# Reading side-chain swaps in a minibinder against a nuclease domain

The target is a Phage-Barnase-EndoU-ColicinE5/D-RelE like nuclease 2 domain-containing protein: MDIVRSKNGVPIRLTEERWIHITEEHPEMAGYYFEVLEVVEGAEAIYEGKTGERIAVRQIEKDKYIVAIYRELSKEDGFVITAFLTRWRKKLERRRKIWQWEK

The starting binder has 76 residues: MTPKEQAYLKEAEIFEQVVYEMRRGGKASRGRAKKLYRSVKALYDMMERIDTPVARDIAARLAIALAQIEEYIKNH

The predicted pose of the binder on its target:
């Protein structure tokens, strides 16, 4: 189990069980364990999901974005729900933006 | 070892442990085993494309895990 801090300073857990589920549903995520942690810790933008989950996004290559979806349960606990790769960032931009890195 | 290489190794160790537990228990369905194979194969293929000394070592370990899953599927 690895833990990284979100932009709010909340410890976000990525468990082995969760990683197995992520790679079963999104086999393209194999090999991106480190990038999921980096997205949670240092996202380029964070959007709000429908039930209050946080959707962190980071570009990893041209036309390739890594998305990590996580939840902050309290100031002291959170966890990664899922992650996937996408070429279609525009769909995420329709959601309310919580945070963005200033260039 | 770089943080990226440490993460690849972490993933490989997760898969190796799950494969070990599946084989020891013997109760996983063929369907579950096939899903596990898909996850392990994806990491194996990525290690083959990178083709650094660390990636080759990880790929060799994952090749063993893939063979173990194939044997499990054949026998269950």
């Amino acid at each position: 189990m690895d833990i990284v801090r979100s932009k709010n300073g909340v410890p976000i857990r990525l468990t082995e069980e969760r990683w197995i589920h992520i790679t079963e549903e999104h086999p393209e995520m194999a090999g991106y364990y480190f990038e999921v942690l980096e997205v949670v810790e240092g996202a380029e933008a964070i959007y709000e999901g429908k039930t209050g989950e946080r959707i962190a996004v980071r570009q990893i290559e041209k036309d390739k974005y890594i998305v990590a979806i996580y939840r902050e349960l309290s100031k002291e606990d959170g966890f990664v729900i899922t992650a996937f790769l996408t070429r279609w960032r525009k769909k995420l931009e329709r959601r309310r933006k919580i945070w963005q890195w200033e260039k | 070892m770089t943080p990226k290489e440490q993460a690849y190794l972490k993933e490989a160790e997760i898969f190796e442990q799950v494969v070990y537990e599946m084989r020891r228990g013997g109760k996983a369905s063929r369907g579950r085993a096939k899903k596990l194979y898909r996850s392990v194969k994806a990491l194996y293929d990525m290690m083959e494309r990178i083709d650094t000394p660390v990636a080759r070592d990880i790929a060799a370990r994952l090749a063993i895990a893939l063979a173990q899953i194939e044997e499990y599927i054949k026998n269950h």

The target site is mostly helical. Trp19, Ile20, Tyr33 and Phe34 offer nonpolar surface, Ala30 leads into a loop at Gly31 and Tyr32, and Asp2, Glu24 and Glu35 supply negative charge. All structures and outcomes here are computed, not measured, so real binding may differ.

Each round is compared with the template, the best design so far. Swaps carry forward only when a variant becomes the template.

## Round 1: p.Ser39Glu and p.Leu43Arg

Is this helix 2 variant a weaker or stronger partner for the target?

Prediction: Far weaker, it appears. Binder Ser39 hydrogen-bonds to target Thr23 and the Glu24 backbone, while binder Leu43 rests against target Ala30. The variant cannot be placed reliably. Charge may suit neither spot, though the swaps' effects cannot be separated.

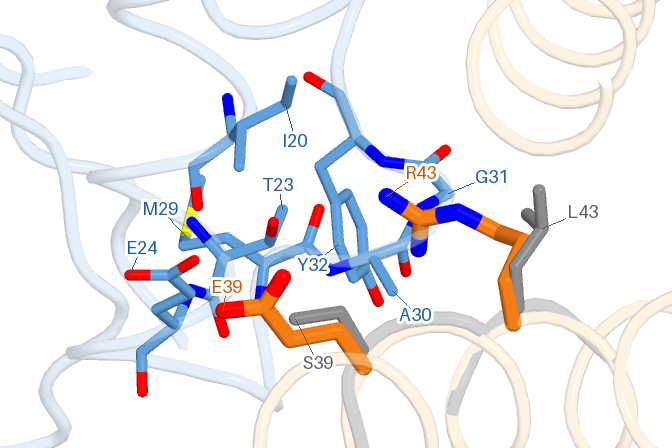
Swaps p.Ser39Glu and p.Leu43Arg overlaid on the template's pose near target Thr23, Glu24 and Ala30, with old side chains gray, new ones orange and target residues blue. Each close-up shows one of several predicted models, with close polar atoms joined by dashes; the discussion ignores those that don't recur across predictions.

## Round 2: p.Tyr8Arg and p.Lys10Ala

How do these helix 1 swaps change binding?

Prediction: They erode it. Binder position 8 trades packing against target Gly31 for a salt bridge to Glu35. Binder Ala10 gives up lysine's bridge to target Asp2 and its contact with Tyr33. Hydrogen bonds also vanish elsewhere, so the new charge pair seems insufficient compensation.

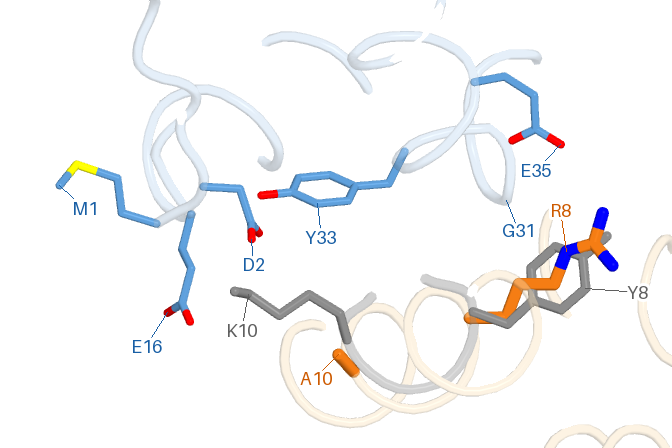
Swaps p.Tyr8Arg and p.Lys10Ala with target Asp2, Gly31, Tyr33 and Glu35.

## Round 3: p.Leu43Ser

Does p.Leu43Ser favour or disfavour binding?

Prediction: It strongly disfavours binding. Without the leucine that covers target Ala30, no dependable binding arrangement emerges. Small, polar serine probably cannot replace that hydrophobic contact.

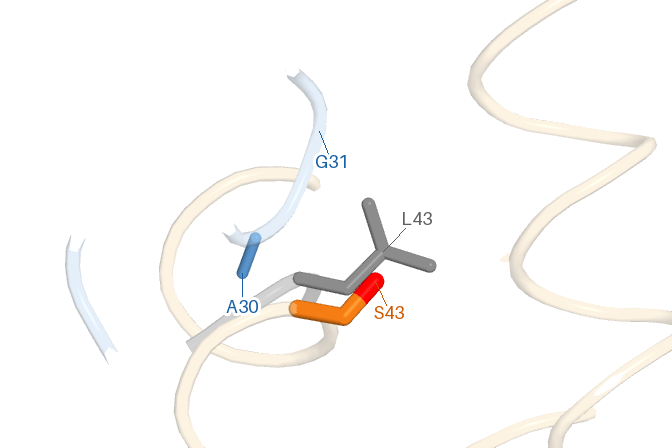
Swap p.Leu43Ser beside target Ala30 and Gly31.

## Round 4: p.Glu11Leu

Is the p.Glu11Leu variant a weaker or stronger partner?

Prediction: Much weaker, it appears. In helix 1, binder Glu11 hydrogen-bonds to target Trp19 and the backbone from Gly31 to Tyr33. Leucine's side chain cannot form such bonds, which may explain why the variant's placement becomes uncertain.

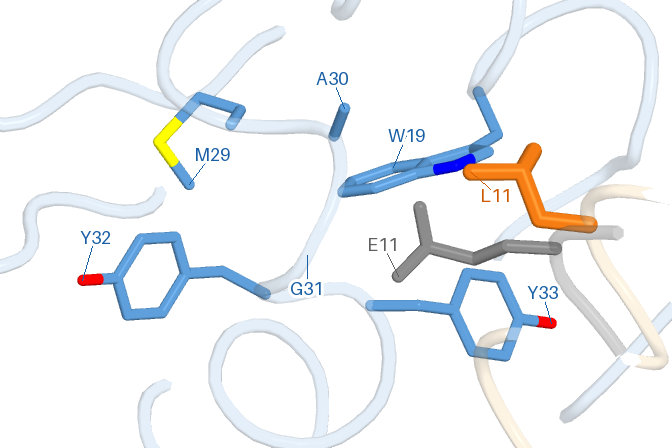
Swap p.Glu11Leu with target Trp19, Gly31, Tyr32 and Tyr33.

## Round 5: p.Glu11Leu and p.Phe15Asn

What does this pair do to binding?

Prediction: It erodes binding severely. The binder again lacks glutamate's hydrogen-bonding group and has no trustworthy fit. Replacing binder Phe15, which only grazes target Thr23, with polar asparagine brings no rescue.

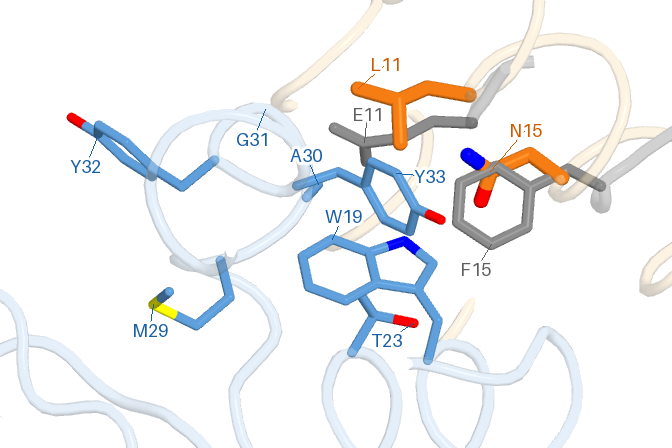
Swaps p.Glu11Leu and p.Phe15Asn near target Trp19 and Thr23.

## Round 6: p.Pro3Ile, p.Glu11Phe, p.Phe15Tyr and p.Leu43Gln

Does this set favour or disfavour binding?

Prediction: It heavily disfavours binding, and the docking is unresolved. Binder Pro3 has no lasting target contact and Phe15 very little. Earlier rounds cast more suspicion on losing the binder's polar Glu11 and nonpolar Leu43.

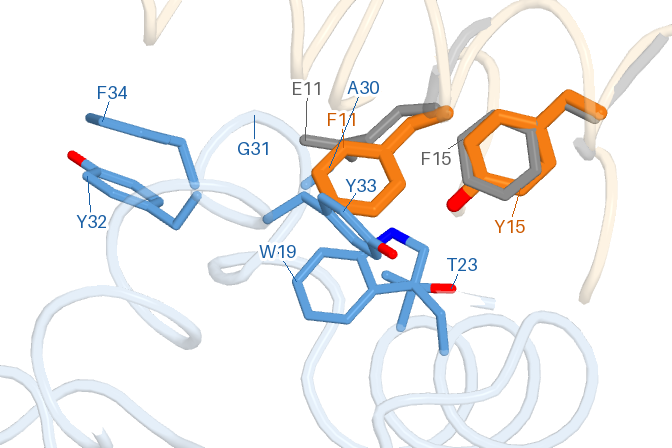
Swaps p.Glu11Phe and p.Phe15Tyr overlaid on the template's pose near target Trp19, Thr23 and Tyr33.

## Round 7: p.Ala7Gly and p.Glu11Ser

Do these helix 1 swaps make a weaker or stronger partner?

Prediction: Far stronger, it appears, and this becomes the template. Binder Ser11 keeps the hydrogen bond to target Trp19 and bonds to the backbone at Ala30 instead of Gly31 to Tyr33. Binder Gly7 only brushes target Phe34, where alanine packs, and binder Ile14 now reaches target Trp19. Smaller residues may seat the helix better, but neither swap earns sole credit.

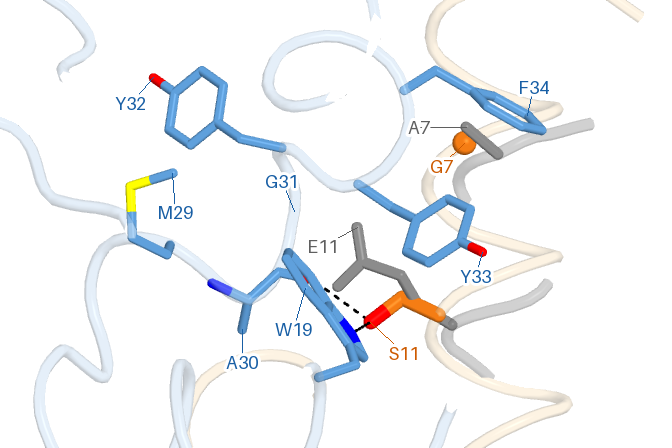
Swaps p.Ala7Gly and p.Glu11Ser with target Trp19, Ala30 and Phe34.

## Round 8: p.Lys10His

How does p.Lys10His change binding?

Prediction: It boosts binding and joins the template. Histidine replaces the salt bridge to target Asp2 with a hydrogen bond and still lies against Tyr33 and Phe34. The gain may arise partly in helix 2, where binder Arg32 and Arg38 form salt bridges to target Glu17 and Glu24, respectively.

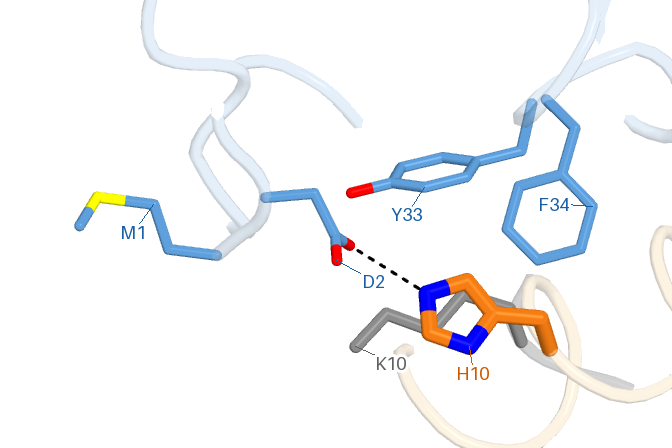
Swap p.Lys10His beside target Asp2, Tyr33 and Phe34.

## Round 9: p.Phe15His and p.Arg32Lys

Does this pair favour or disfavour binding?

Prediction: It strongly disfavours binding. In this template, binder Phe15 nestles against target Trp19, Ile20 and Thr23. Histidine adds a hydrogen bond to Thr23 but leaves Trp19. Binder Lys32 lacks arginine's bridge to target Glu17, and binder Arg38 releases target Glu24. Either swap could be costly.

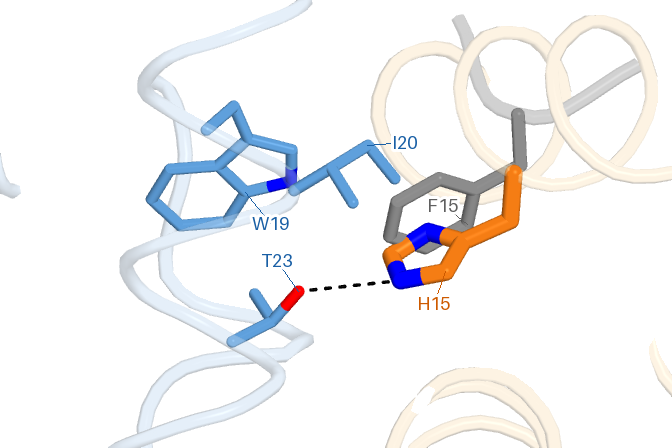
Swap p.Phe15His with target Trp19, Ile20 and Thr23.

## Round 10: p.Tyr8Arg, p.His10Lys, p.Ser39Ala and p.Met46Phe

Is this variant a weaker or stronger partner?

Prediction: Apparently neither, so the template stays. Binder Arg8 keeps tyrosine's contact with target Gly31, while binder Phe46 loses methionine's. Binder Lys10 restores the bridge to target Asp2, and binder Ala39 sheds serine's hydrogen bonds but still touches target Thr23. Gains and losses may cancel.

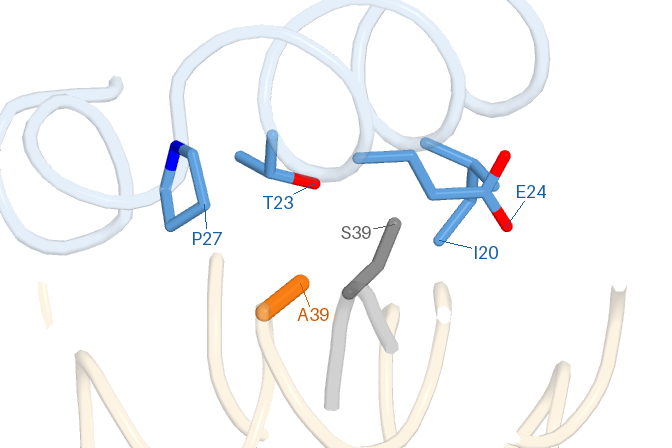
Swap p.Ser39Ala near target Ile20, Thr23 and Glu24.

## Round 11: p.Tyr8Arg, p.His10Lys, p.Ser11Thr and p.Ala42Ser

How does this combination change binding?

Prediction: It erodes binding sharply. The first two swaps also occur in the neutral round 10, which points toward the others. Binder Thr11 keeps serine's hydrogen bonds but also presses on target Ala30, while binder Ser42 and Phe15 draw away from target Pro27 and Trp19, respectively. Threonine's extra methyl group may crowd the interface.

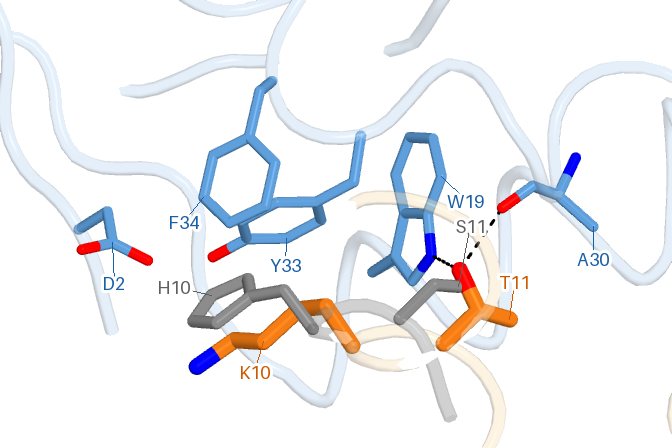
Swaps p.His10Lys and p.Ser11Thr with target Asp2, Trp19 and Ala30.

## Round 12: p.His10Lys, p.Val18Ala, p.Ser39Ala and p.Ala42Ser

Do these swaps favour or disfavour binding?

Prediction: They favour it, and all enter the template. Binder Ser42 keeps alanine's packing against target Pro27 and adds a hydrogen bond to its backbone. Binder position 18 shifts from target Glu16 to Ile20. Binder Lys10 bridges to target Asp2, and binder Ala39 rests on target Thr23 without serine's hydrogen bonds. Since Ser42 makes no such bond in round 11, its role probably depends on the accompanying swaps.

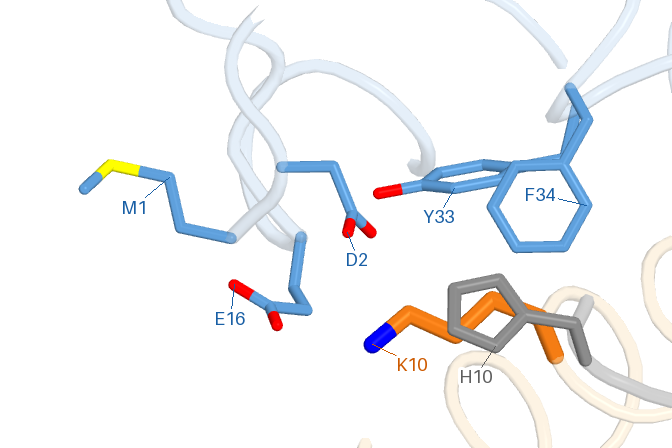
Swap p.His10Lys beside target Asp2, Tyr33 and Phe34.

## Round 13: p.Leu36His and p.Leu43Val

Does this helix 2 pair make a weaker or stronger partner?

Prediction: Weaker, it appears. Binder His36 meets target Ile20 more fully than leucine does, and binder Val43 still reaches target Ala30. However, binder Lys4, Phe15 and Ala39 lose their respective contacts with target Glu35, Ala30 and Thr23, suggesting a poorer overall fit.

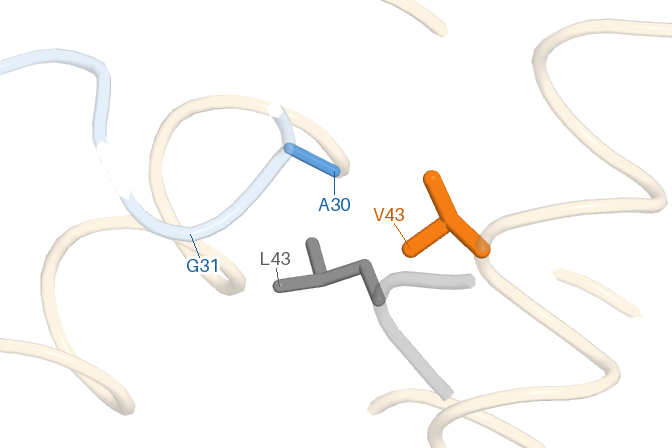
Swap p.Leu43Val beside target Ala30 and Gly31.

## Round 14: p.Gln6Arg, p.Phe15Ile, p.Leu43Gln and p.Met46Arg

What does this set do to binding?

Prediction: It erodes binding greatly. Binder Ile15 loses most of phenylalanine's packing against target Ile20, Thr23 and Ala30, and binder Gln43 brings a polar group to that alanine. Both are plausible costs. Binder Arg46 gains a hydrogen bond to the target's Ala30 backbone, while binder position 6 remains peripheral.

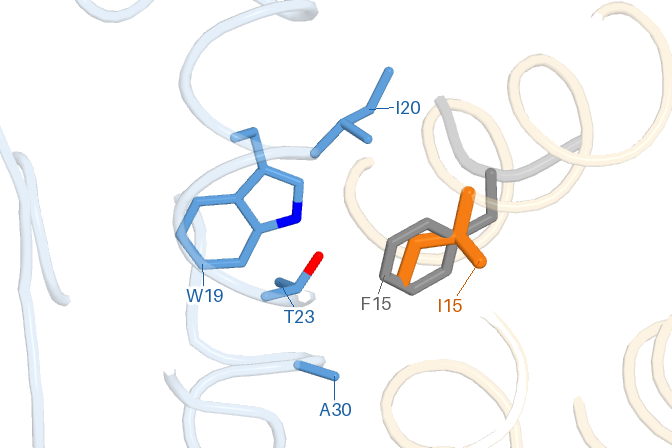
Swap p.Phe15Ile with target Ile20, Thr23 and Ala30.

## Round 15: p.Asp57Glu

Does p.Asp57Glu favour or disfavour binding?

Prediction: It does neither, and the template stays. This helix 3 swap preserves the charge, and neither side chain makes lasting contact with the target.

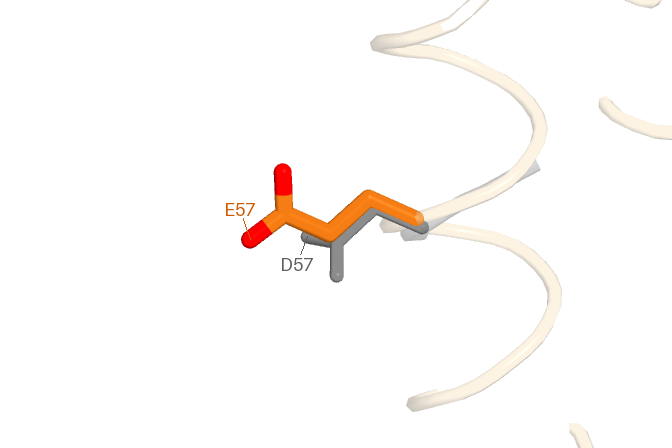
Swap p.Asp57Glu, with no target residue near enough to draw.

## Round 16: p.Lys4Thr, p.Lys10Ile, p.Ile14Met and p.Ala18Gly

Is this helix 1 variant a weaker or stronger partner?

Prediction: Far weaker, it appears. Removing the lysines removes their salt bridges to target Glu35 and Asp2, and binder positions 14 and 18 both lose touch with target Ile20. Glycine may also loosen the helix, but no single cause is isolated.

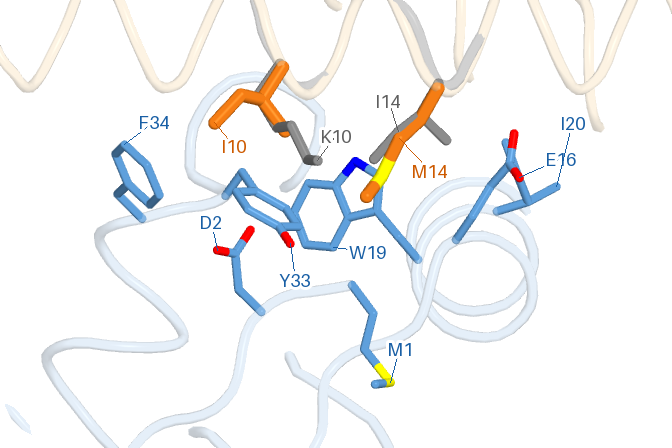
Swaps p.Lys10Ile and p.Ile14Met with target Asp2, Trp19, Ile20 and Tyr33.

## Round 17: p.Gln6Met and p.Arg32Ile

How does this pair change binding?

Prediction: It erodes binding. Binder position 6 only skims target Phe34 either way, whereas binder Ile32 gives up arginine's salt bridge to target Glu24. The binder shifts, separating its Lys4 from target Glu35 and its Phe15 from target Thr23 and Ala30. The lost charge is the likelier cause.

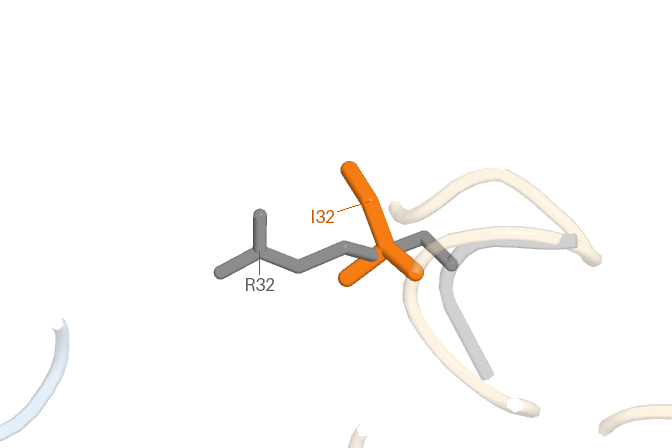
Swap p.Arg32Ile, with the template overlaid on the variant's pose and no target residue near enough to draw.

## The resulting design

The best predicted binder is the round 12 variant: MTPKEQGYLKSAEIFEQAVYEMRRGGKASRGRAKKLYRAVKSLYDMMERIDTPVARDIAARLAIALAQIEEYIKNH

It carries p.Ala7Gly, p.Glu11Ser, p.Val18Ala, p.Ser39Ala and p.Ala42Ser. Its interface is modelled with confidence, and it is expected to bind far better than the start.

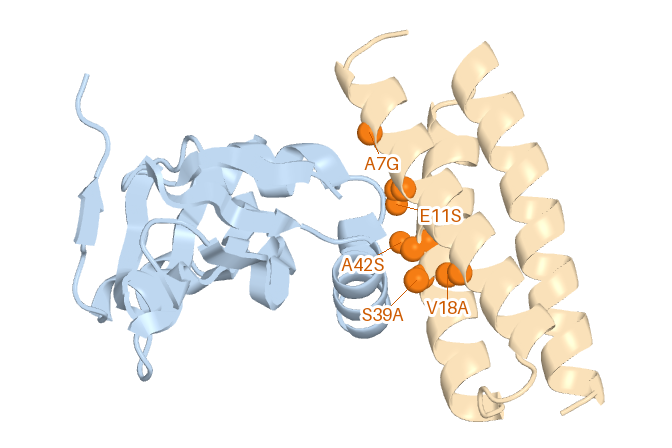
The whole complex, with the target pale blue, the binder pale orange and side chains that differ from the start as orange spheres.

## What this target wants

On binder helix 1, the predictions favour a small hydrogen-bonding serine at position 11, facing target Trp19 and the Ala30 backbone, together with glycine at binder position 7. Nearby, they favour nonpolar binder residues Ile14, Phe15 and Ala18 around target Ile20.

On helix 2, they favour binder Leu43 against target Ala30, with small residues at binder positions 39 and 42, the latter able to bond to the target's Pro27 backbone. Positive binder residues Lys4, Lys10, Arg32 and Lys35 complement target Glu35, Asp2, Glu24 and Glu25, although histidine also serves at binder position 10.

The predictions argue most directly against binder Leu11 and Ser43. Combined swaps also caution against threonine or phenylalanine at binder position 11, other polar residues at 43, replacing Phe15, and removing the positive charges that meet the target's acids.